# Design review: a helical minibinder against a bacterial HIT domain protein

The target is a bacterial protein containing a HIT (histidine triad) domain, and the binder is a helical miniprotein of 89 residues. All structures and binding effects described here are computational predictions, and none is a measurement.

Target sequence: MVARFGSVIAFFPKHPASLGHTLVVPVDHVEDVWSLDVATASKLSEATLKVARAVKDAVAPEGLNIIQSNGEAATQTIPHLHIHVLPRWNGDGIGPIWPDDSAEDPGSLERVLERLRSTLHGFS

Starting binder sequence: RLFTKKEANKKGIEAMNKLISETDSEEIKEYAAIFRFRFMDSAESLSKKKPLFSDKDISEIVDDALKEFEDDPKFIKLVKEAMAEALSQ

The predicted pose of the binder on its target:
Amino acid sequence: MVARFGSVIAFFPKHPASLGHTLVVPVDHVEDVWSLDVATASKLSEATLKVARAVKDAVAPEGLNIIQSNGEAATQTIPHLHIHVLPRWNGDGIGPIWPDDSAEDPGSLERVLERLRSTLHGFS
Amino acid sequence: RLFTKKEANKKGIEAMNKLISETDSEEIKEYAAIFRFRFMDSAESLSKKKPLFSDKDISEIVDDALKEFEDDPKFIKLVKEAMAEALSQ
Repeated sequence: MVARFGSVIAFFPKHPASLGHTLVVPVDHVEDVWSLDVATASKLSEATLKVARAVKDAVAPEGLNIIQSNGEAATQTIPHLHIHVLPRWNGDGIGPIWPDDSAEDPGSLERVLERLRSTLHGFS
Repeated sequence: RLFTKKEANKKGIEAMNKLISETDSEEIKEYAAIFRFRFMDSAESLSKKKPLFSDKDISEIVDDALKEFEDDPKFIKLVKEAMAEALSQ
């Protein structure tokens, strides 16, 4: 146990990717972002900030990732929502997540934009 | 009795959920949540390369995982009791 934040806990993964790699996890079972409520999301965000600052202080990384993956295509292998606080250094052997370029059809991008605006307007 | 990897993980998750529901200790709930999380990591919690697992196979994997909690004999005892109950059903 690294820390407790009431309904949120922080602990080390079994196989850390870098020194100080820490998980921030709700105590109650939440499978992914699609089943996460706003109250729990807020508590996770606060805990993640505190853990990130503590990790920065402890290991002085050159950079830091905060990663939360949903679905197998995004490499989620554990069906319980978890936030990686992942310290980074140049040459750490953790590869890039982003491709160099992507070629998206402009018509497809316009359609996606319209759908995103419509859905998010309904939440406001 | 023999369990697939998926069935064995479900038994471990069931055991930890029961322990969490029965305890008044926040510390034990938190430790059980970590242990449950590790059962959901099917590749790591059942590290033996087998299609089927006996009660003994599962108990050995649980004992190995409990080494990280060796300073908490009450939690270790509660985990073993909960696992024995889940595997008996």

The site combines strand and loop residues of the target. Phe11, Leu23, Val25, Ile78, His80 and His82 form a largely hydrophobic center. Met1, Arg4 and Ile9 lie toward one end, the loop carrying Lys14 and His15 toward the other, and Val27 and His29 along one rim. The starting binder lays its second helix across this surface. Each candidate is compared with its parent, the best design up to that point.

## The face of helix 2

The complex with the candidate bearing Arg38 to Thr and Glu44 to Ala is likely far looser than with the parent. In the parent, binder Arg38 hydrogen bonds to the backbone of target Phe12, and binder Glu44 both hydrogen bonds to and rests against target His15. The shorter replacements probably cannot reach these partners, although the candidate has no reliable modelled placement to confirm this.

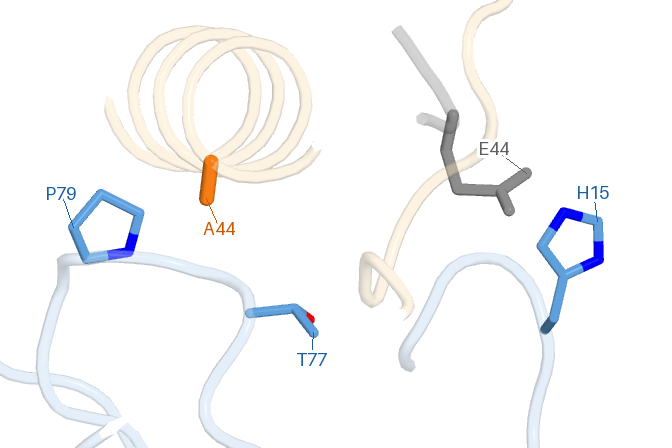
Glu44 to Ala, overlaid on the parent's pose near target His15, Thr77 and Pro79, with the old side chain gray, the new one orange and target residues blue. Each close-up shows one of several predicted models, with close polar atoms joined by dashes; some don't hold up in repeat predictions, and the text doesn't count them.

With Glu27 to Leu, Glu30 to Leu, Arg36 to Tyr and Glu44 to Arg, the binder's predicted affinity falls sharply. Both Glu27 and Glu30 form salt bridges with target Arg4, which leucine cannot do. The binder's hydrogen bonds from Arg36 to the target Val27 backbone and from Glu44 to target His15 are also at risk. No dependable pose emerges, and the loss cannot be assigned to one mutation.

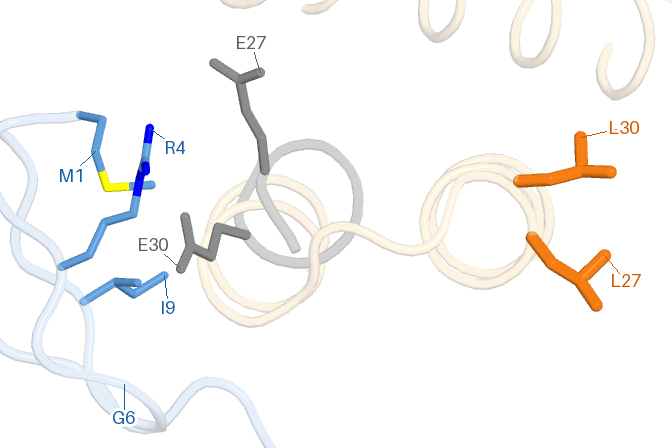
Glu30 to Leu and Glu27 to Leu, overlaid on the parent's pose beside target Met1, Arg4, Gly6 and Ile9.

The candidate with Ile34 to Phe and Asp41 to Thr is expected to lose much of its affinity. In the parent, binder Ile34 sits against target Met1 and Phe11, and binder Asp41 against target Ile78. An aromatic ring may be too bulky at 34, and a β-branched threonine suits a helix poorly, but the docking is too uncertain to test either idea.

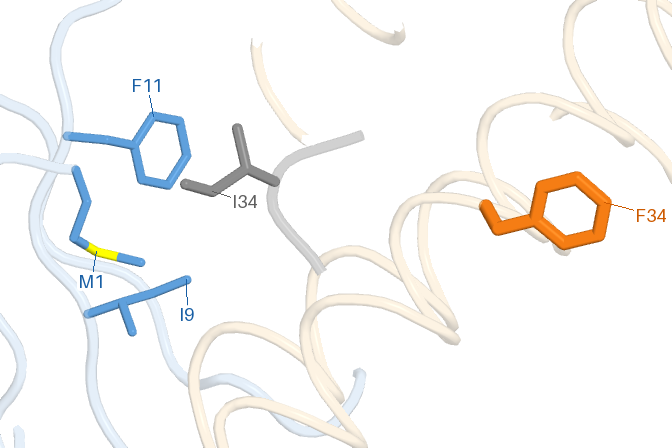
Ile34 to Phe, overlaid on the parent's pose with target Met1, Ile9 and Phe11.

For the candidate with Glu27 to Ile, Glu30 to Asp, Phe37 to Glu and Asp41 to Asn, the interface is predicted to bind far worse. Binder Phe37 fills the center, touching target Phe11, Leu23, Val25, Ile78, His80 and His82, and burying a carboxylate there would probably be costly. The acids facing target Arg4 are also removed or shortened, and the binder's contact with target Ile78 at 41 is altered. The model finds no convincing arrangement.

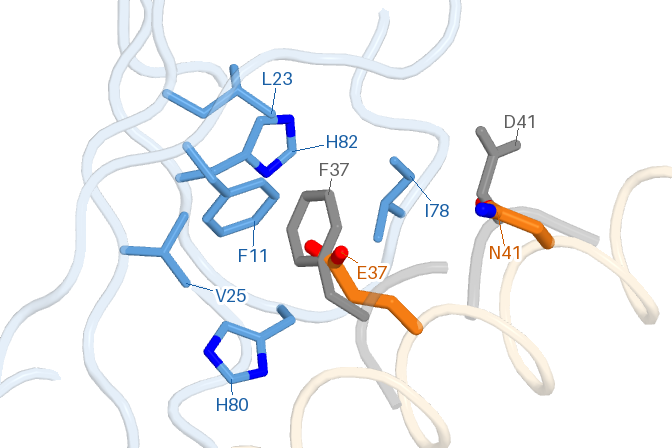
Phe37 to Glu and Asp41 to Asn, overlaid on the parent's pose among target Phe11, Leu23, Val25, Ile78, His80 and His82.

The complex carrying Glu27 to Ala, Glu30 to Asp, Ala33 to Ile and Glu44 to Thr is likely looser than the parent's. Binder Ala33 lies against target Val27, where isoleucine may be crowded, and the shorter side chains may fall short of target Arg4 and His15. With the pose unresolved, these remain inferences.

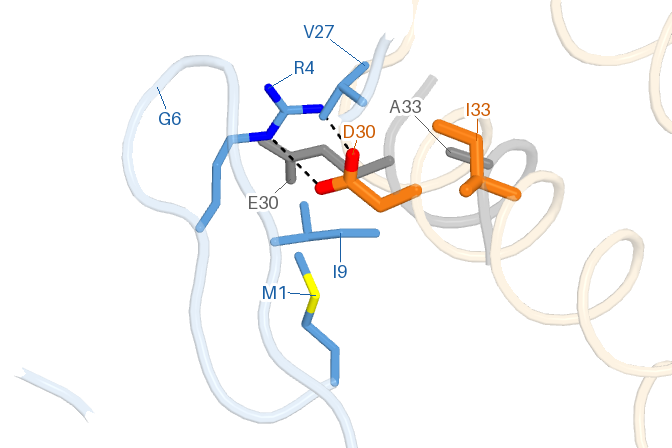
Glu30 to Asp and Ala33 to Ile, with target Met1, Arg4, Gly6, Ile9 and Val27.

## The central pocket and neighboring helix 1

When the binder takes Phe37 to His, Arg38 to Leu, Met40 to Arg and Glu44 to Asn, its computed affinity drops steeply. Histidine makes the central ring polar, and arginine puts a charge where binder Met40 rests on target His29, Pro79 and His80. Leucine has no side-chain donor for the target Phe12 backbone, and asparagine has less reach toward target His15. Any of these could contribute, and the candidate cannot be placed with confidence.

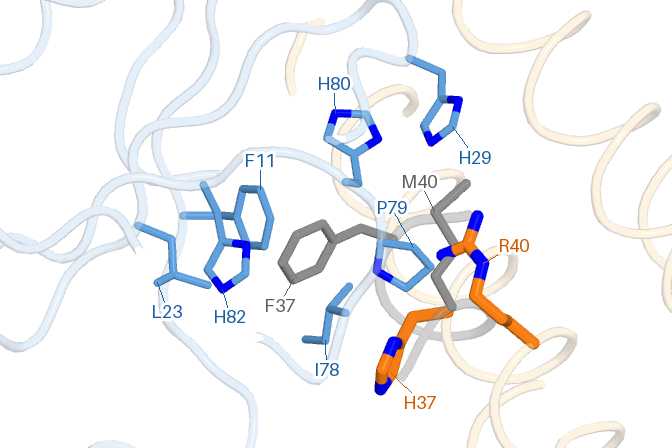
Phe37 to His and Met40 to Arg, overlaid on the parent's pose with target Phe11, Leu23, His29, Ile78, Pro79, His80 and His82.

The candidate with Asn17 to Ser and Phe37 to Val is predicted to gain a great deal of affinity, and it becomes the parent. Binder position 17, on helix 1, has no persistent target contact before or after, and Val37 keeps only target Phe11 from the phenylalanine's partners. Elsewhere, binder Ile13 and Ile20 now reach target His29 and Val27, and binder Glu26 forms a salt bridge with target Arg4. Binder Tyr31 leaves target Met1, and Met40 leaves target His29. The gain may reflect a reseating that brings helix 1 onto the rim, but neither mutation can be credited alone.

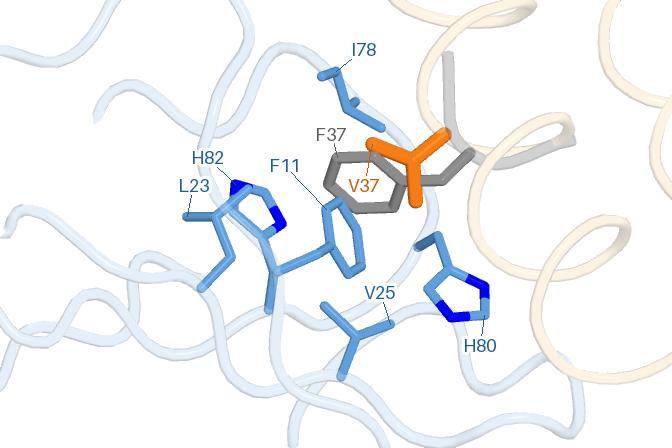
Phe37 to Val, with target Phe11, Leu23, Val25, Ile78, His80 and His82.

With Ile20 to Ser and Asp41 to Pro, the interface is expected to bind much worse, and no trustworthy pose is found. Serine offers little nonpolar surface to replace binder Ile20 against target Val27. Proline, where binder Asp41 meets target Ile78, lacks a backbone amide hydrogen and probably distorts helix 2.

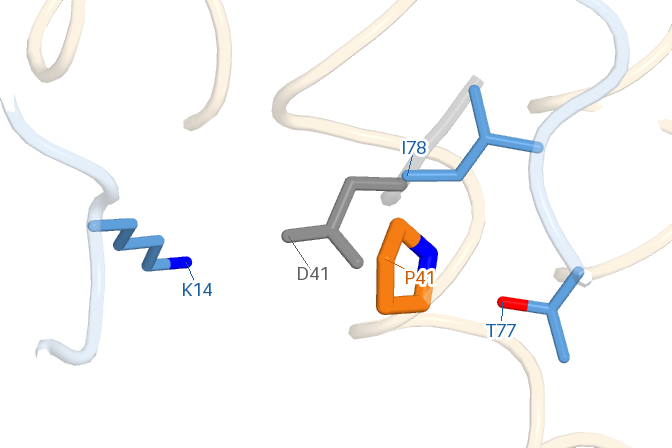
Asp41 to Pro, near target Lys14, Thr77 and Ile78.

## Around target Arg4 and Lys14

The complex formed with Glu26 to Leu and Glu30 to Pro in the binder is likely far looser than the parent's. Both glutamates pair with target Arg4, with Glu26 adding a backbone hydrogen bond and Glu30 also lying against target Met1. The candidate gives up both charges and puts a proline in the helix, either of which could explain why it has no well-defined position on the target.

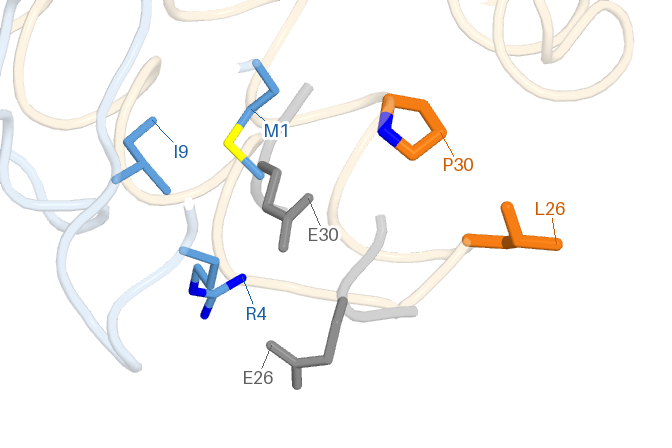
Glu30 to Pro and Glu26 to Leu, overlaid on the parent's pose beside target Met1, Arg4 and Ile9.

Through Glu26 to Gln and Glu30 to Gln, the binder's predicted affinity falls a long way. Both glutamines hydrogen bond to the backbone of target Gly6, and Gln30 also hydrogen bonds to target Arg4 and rests on it and Ile9. Binder Glu27 picks up a salt bridge with Arg4, and binder Tyr31 returns to target Met1. Since glutamine nearly matches glutamate in shape, the result suggests that charge matters in this pair and that the new contacts do not replace it.

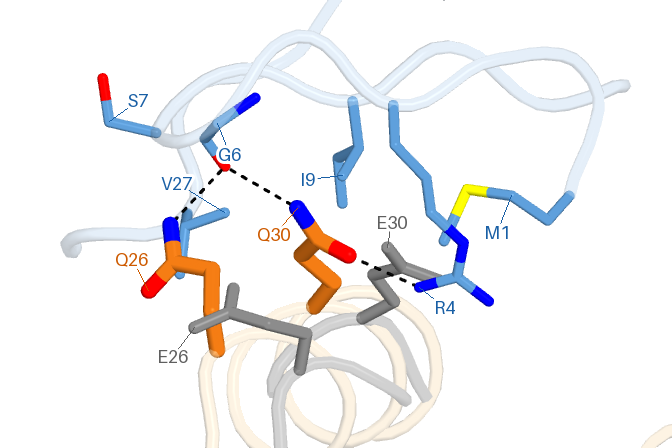
Glu30 to Gln and Glu26 to Gln, with target Met1, Arg4, Gly6, Ser7, Ile9 and Val27.

The candidate with Glu26 to Asp and Arg38 to Asn is expected to lose affinity heavily. Binder Asp26 keeps the salt bridge to target Arg4, though not the backbone hydrogen bond. Binder Arg38 lies along target Phe11 and Lys14 and hydrogen bonds to the Phe12 backbone, whereas Asn38 only grazes Lys14. The larger change in contacts points to position 38, although that mutation is not tested alone.

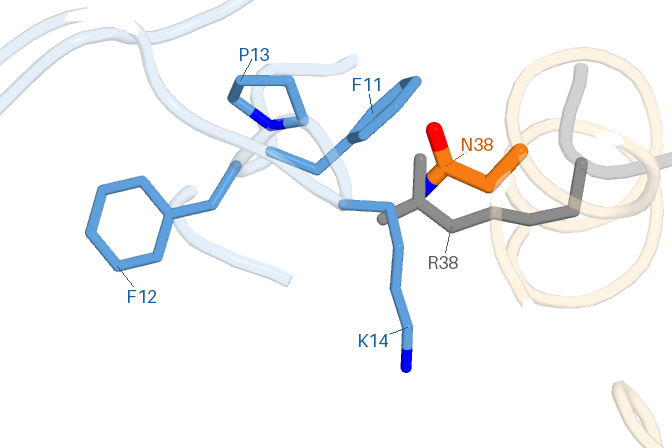
Arg38 to Asn, with target Phe11, Phe12, Pro13 and Lys14.

For the candidate with Glu26 to Pro and Asp41 to Pro, the modelled interface binds far worse. The binder loses an acid facing target Arg4 and again has a proline opposite target Ile78. Disruption of helix 2 is plausible, but the pose is too uncertain to show it.

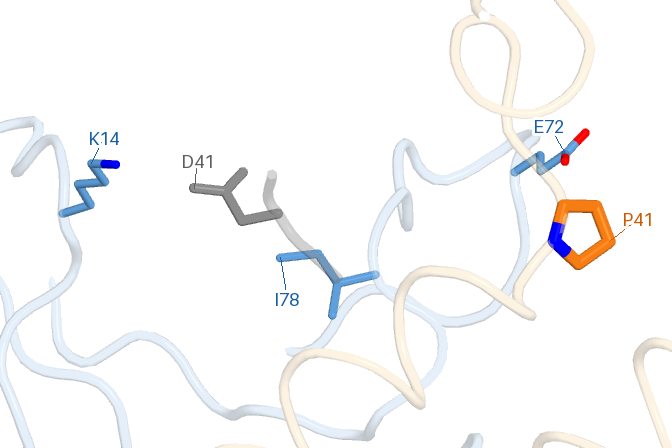
Asp41 to Pro, overlaid on the parent's pose near target Lys14, Glu72 and Ile78.

## The pocket and the loop at target Thr77 to His80

The complex bearing Val37 to Phe and Met40 to Leu is likely tighter than the parent's, and both mutations are carried forward. Binder Phe37 extends beyond target Phe11 to Leu23, Ile78 and His82. Binder Leu40 keeps the methionine's contacts with target Ile78 and Pro79 but not His80. The salt bridge from binder Glu26 to target Arg4 is lost, as is the contact of binder Arg38 with target Lys14. Fuller packing may outweigh these losses. Phenylalanine now returns alongside Ser17 and Leu40, so the earlier gain does not establish that the pocket prefers valine.

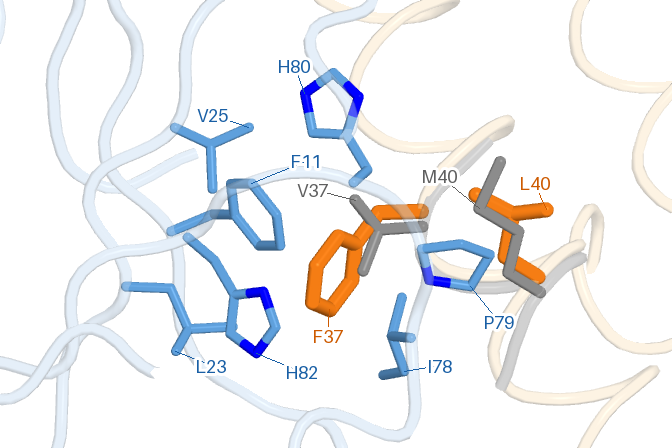
Val37 to Phe and Met40 to Leu, with target Phe11, Leu23, Val25, Ile78, Pro79, His80 and His82.

With Gly12 to Ala, Ser42 to Ala, Glu44 to His and Asp64 to Glu, the binder's predicted affinity rises, and this candidate becomes the parent. Binder His44 rests on target Thr77 as the glutamate did, and Glu64, on helix 3, keeps the aspartate's salt bridge with target Lys14. Binder positions 12 and 42 make no lasting target contact in either form. The contacts therefore do not explain the gain, though alanine's preference for helices may steady the fold.

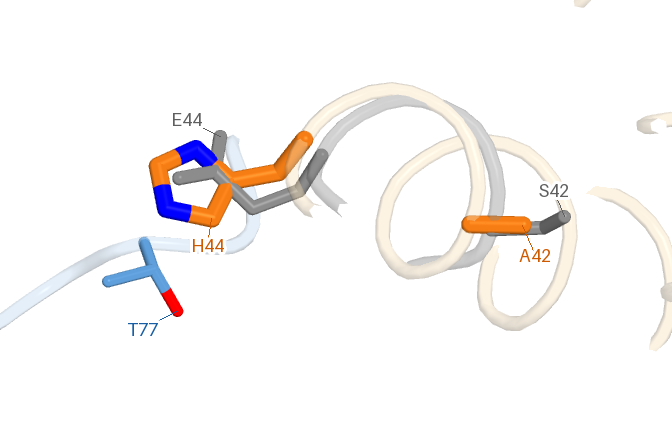
Glu44 to His and Ser42 to Ala, with target Thr77.

## The rim at target Val27 and His29

The candidate with Ile34 to Leu and Arg36 to Val is predicted to lose affinity. Binder Leu34 keeps target Met1 and Phe11 but no longer reaches Ile9. Val36 makes no steady contact, whereas binder Arg36 hydrogen bonds to the target Val27 backbone and lies against His29. Binder Ile20 also leaves target Val27, and Glu30 leaves target Met1. Binder Arg38 regains target Lys14, which apparently does not compensate.

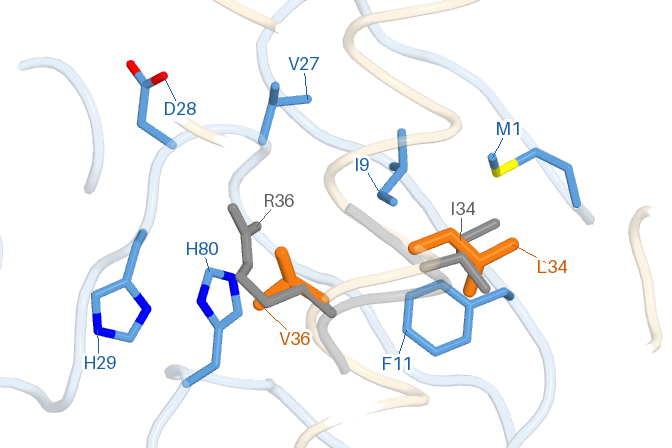
Ile34 to Leu and Arg36 to Val, with target Met1, Ile9, Phe11, Val27, Asp28, His29 and His80.

With Ile13 to Ser, Ser17 to Asn, Arg36 to Glu and Leu40 to Phe, the interface is computed to bind far worse. Binder Ser13 only brushes target His29, on which Ile13 rests, and Asn17 loses the serine's faint contact with it. Binder Glu36 stays on His29 and hydrogen bonds to target His80, but gives up the bond to the Val27 backbone. Binder Phe40 adds target His29 and His80 to its partners, while Ile20 loses target Val27 and Phe37 loses His80. The new contacts may come at the cost of helix 1's hold on the rim.

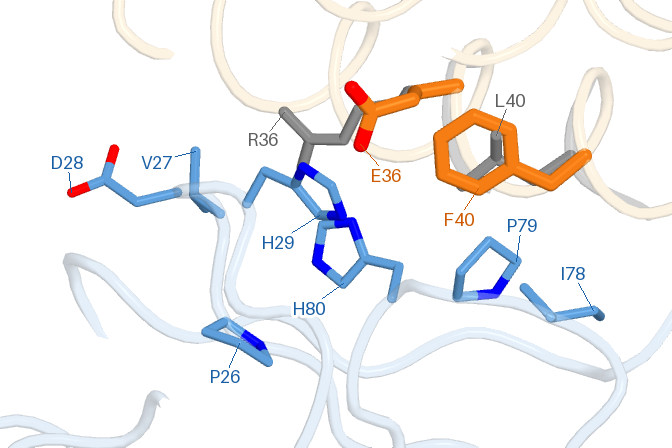
Leu40 to Phe and Arg36 to Glu, with target Pro26, Val27, Asp28, His29, Ile78, Pro79 and His80.

The complex with Ile20 to Tyr and Ala33 to Ser is likely much looser than the parent's. Both binder positions still touch target Val27, and Ser33 adds a hydrogen bond to its backbone, so the contacts do not account for the loss. A bulky ring and a polar hydroxyl may fit around the valine less well than the aliphatic pair.

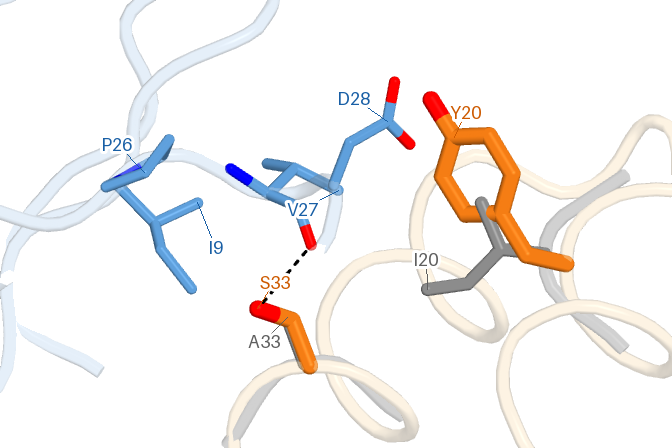
Ala33 to Ser and Ile20 to Tyr, with target Ile9, Pro26, Val27 and Asp28.

When the binder carries Glu30 to Tyr and Phe37 to Tyr, its expected affinity falls sharply. Tyrosine at 30 cannot form the salt bridge with target Arg4. At 37 it adds a hydroxyl to a ring enclosed by target Phe11, Leu23, Ile78, His80 and His82, where it may lack room or a partner. No reliable pose is available to separate the two effects.

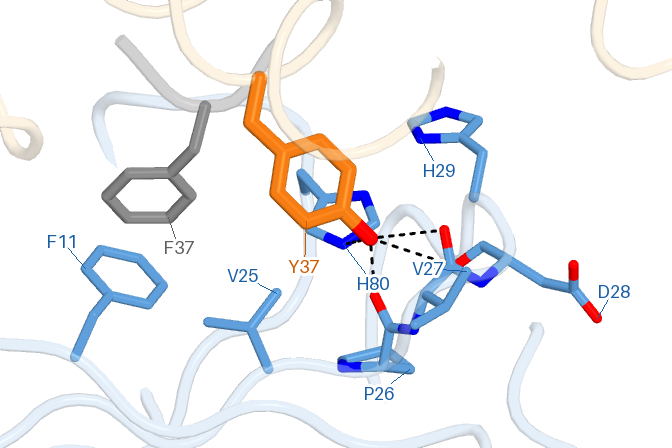
Phe37 to Tyr, overlaid on the parent's pose with target Phe11, Val25, Pro26, Val27, Asp28, His29 and His80.

## The resulting design and what the target wants

The best design overall combines Gly12 to Ala, Asn17 to Ser, Met40 to Leu, Ser42 to Ala, Glu44 to His and Asp64 to Glu, with position 37 back at its original phenylalanine. It is predicted to bind far better than the starting binder, and its interface is modelled with confidence.

Final binder sequence: RLFTKKEANKKAIEAMSKLISETDSEEIKEYAAIFRFRFLDAAHSLSKKKPLFSDKDISEIVDEALKEFEDDPKFIKLVKEAMAEALSQ

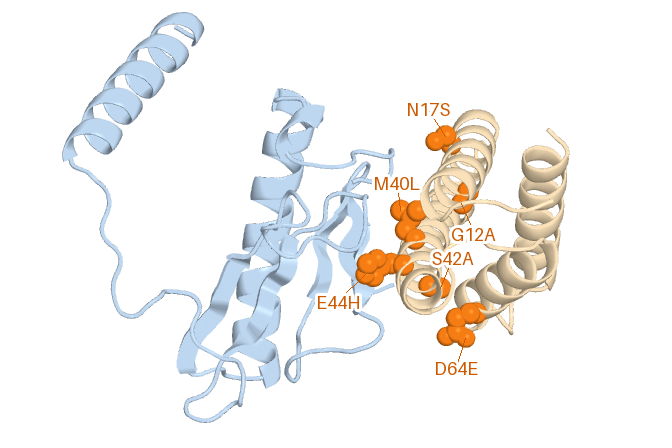
The whole final complex, with the target pale blue, the binder pale orange and side chains that differ from the start as orange spheres.

Every candidate changes several residues, so preferences at single positions are inferences. The predictions favor a nonpolar core on binder helix 2: Phe37 in the pocket by target Phe11, Leu23 and Ile78, Ile34 against target Met1, Ile9 and Phe11, and Leu40 on target Ile78 and Pro79. Valine at 37 and methionine at 40 also appear in an improved design. On the rim, the predictions favor aliphatic side chains, with binder Ile13 on target His29 and binder Ile20 and Ala33 on target Val27.

Around this core, the favored binder has long charged side chains: Glu30 for target Arg4, Arg36 and Arg38 for the backbone of target Val27 and Phe12, and an acid at 64 for target Lys14. Binder Asp41 and His44 cover target Ile78 and Thr77. The predictions argue against prolines in helix 2, polar or charged groups at 37, replacing either arginine, and neutralizing the acids facing target Arg4. They also caution against treating an added hydrogen bond or contact as a gain in itself.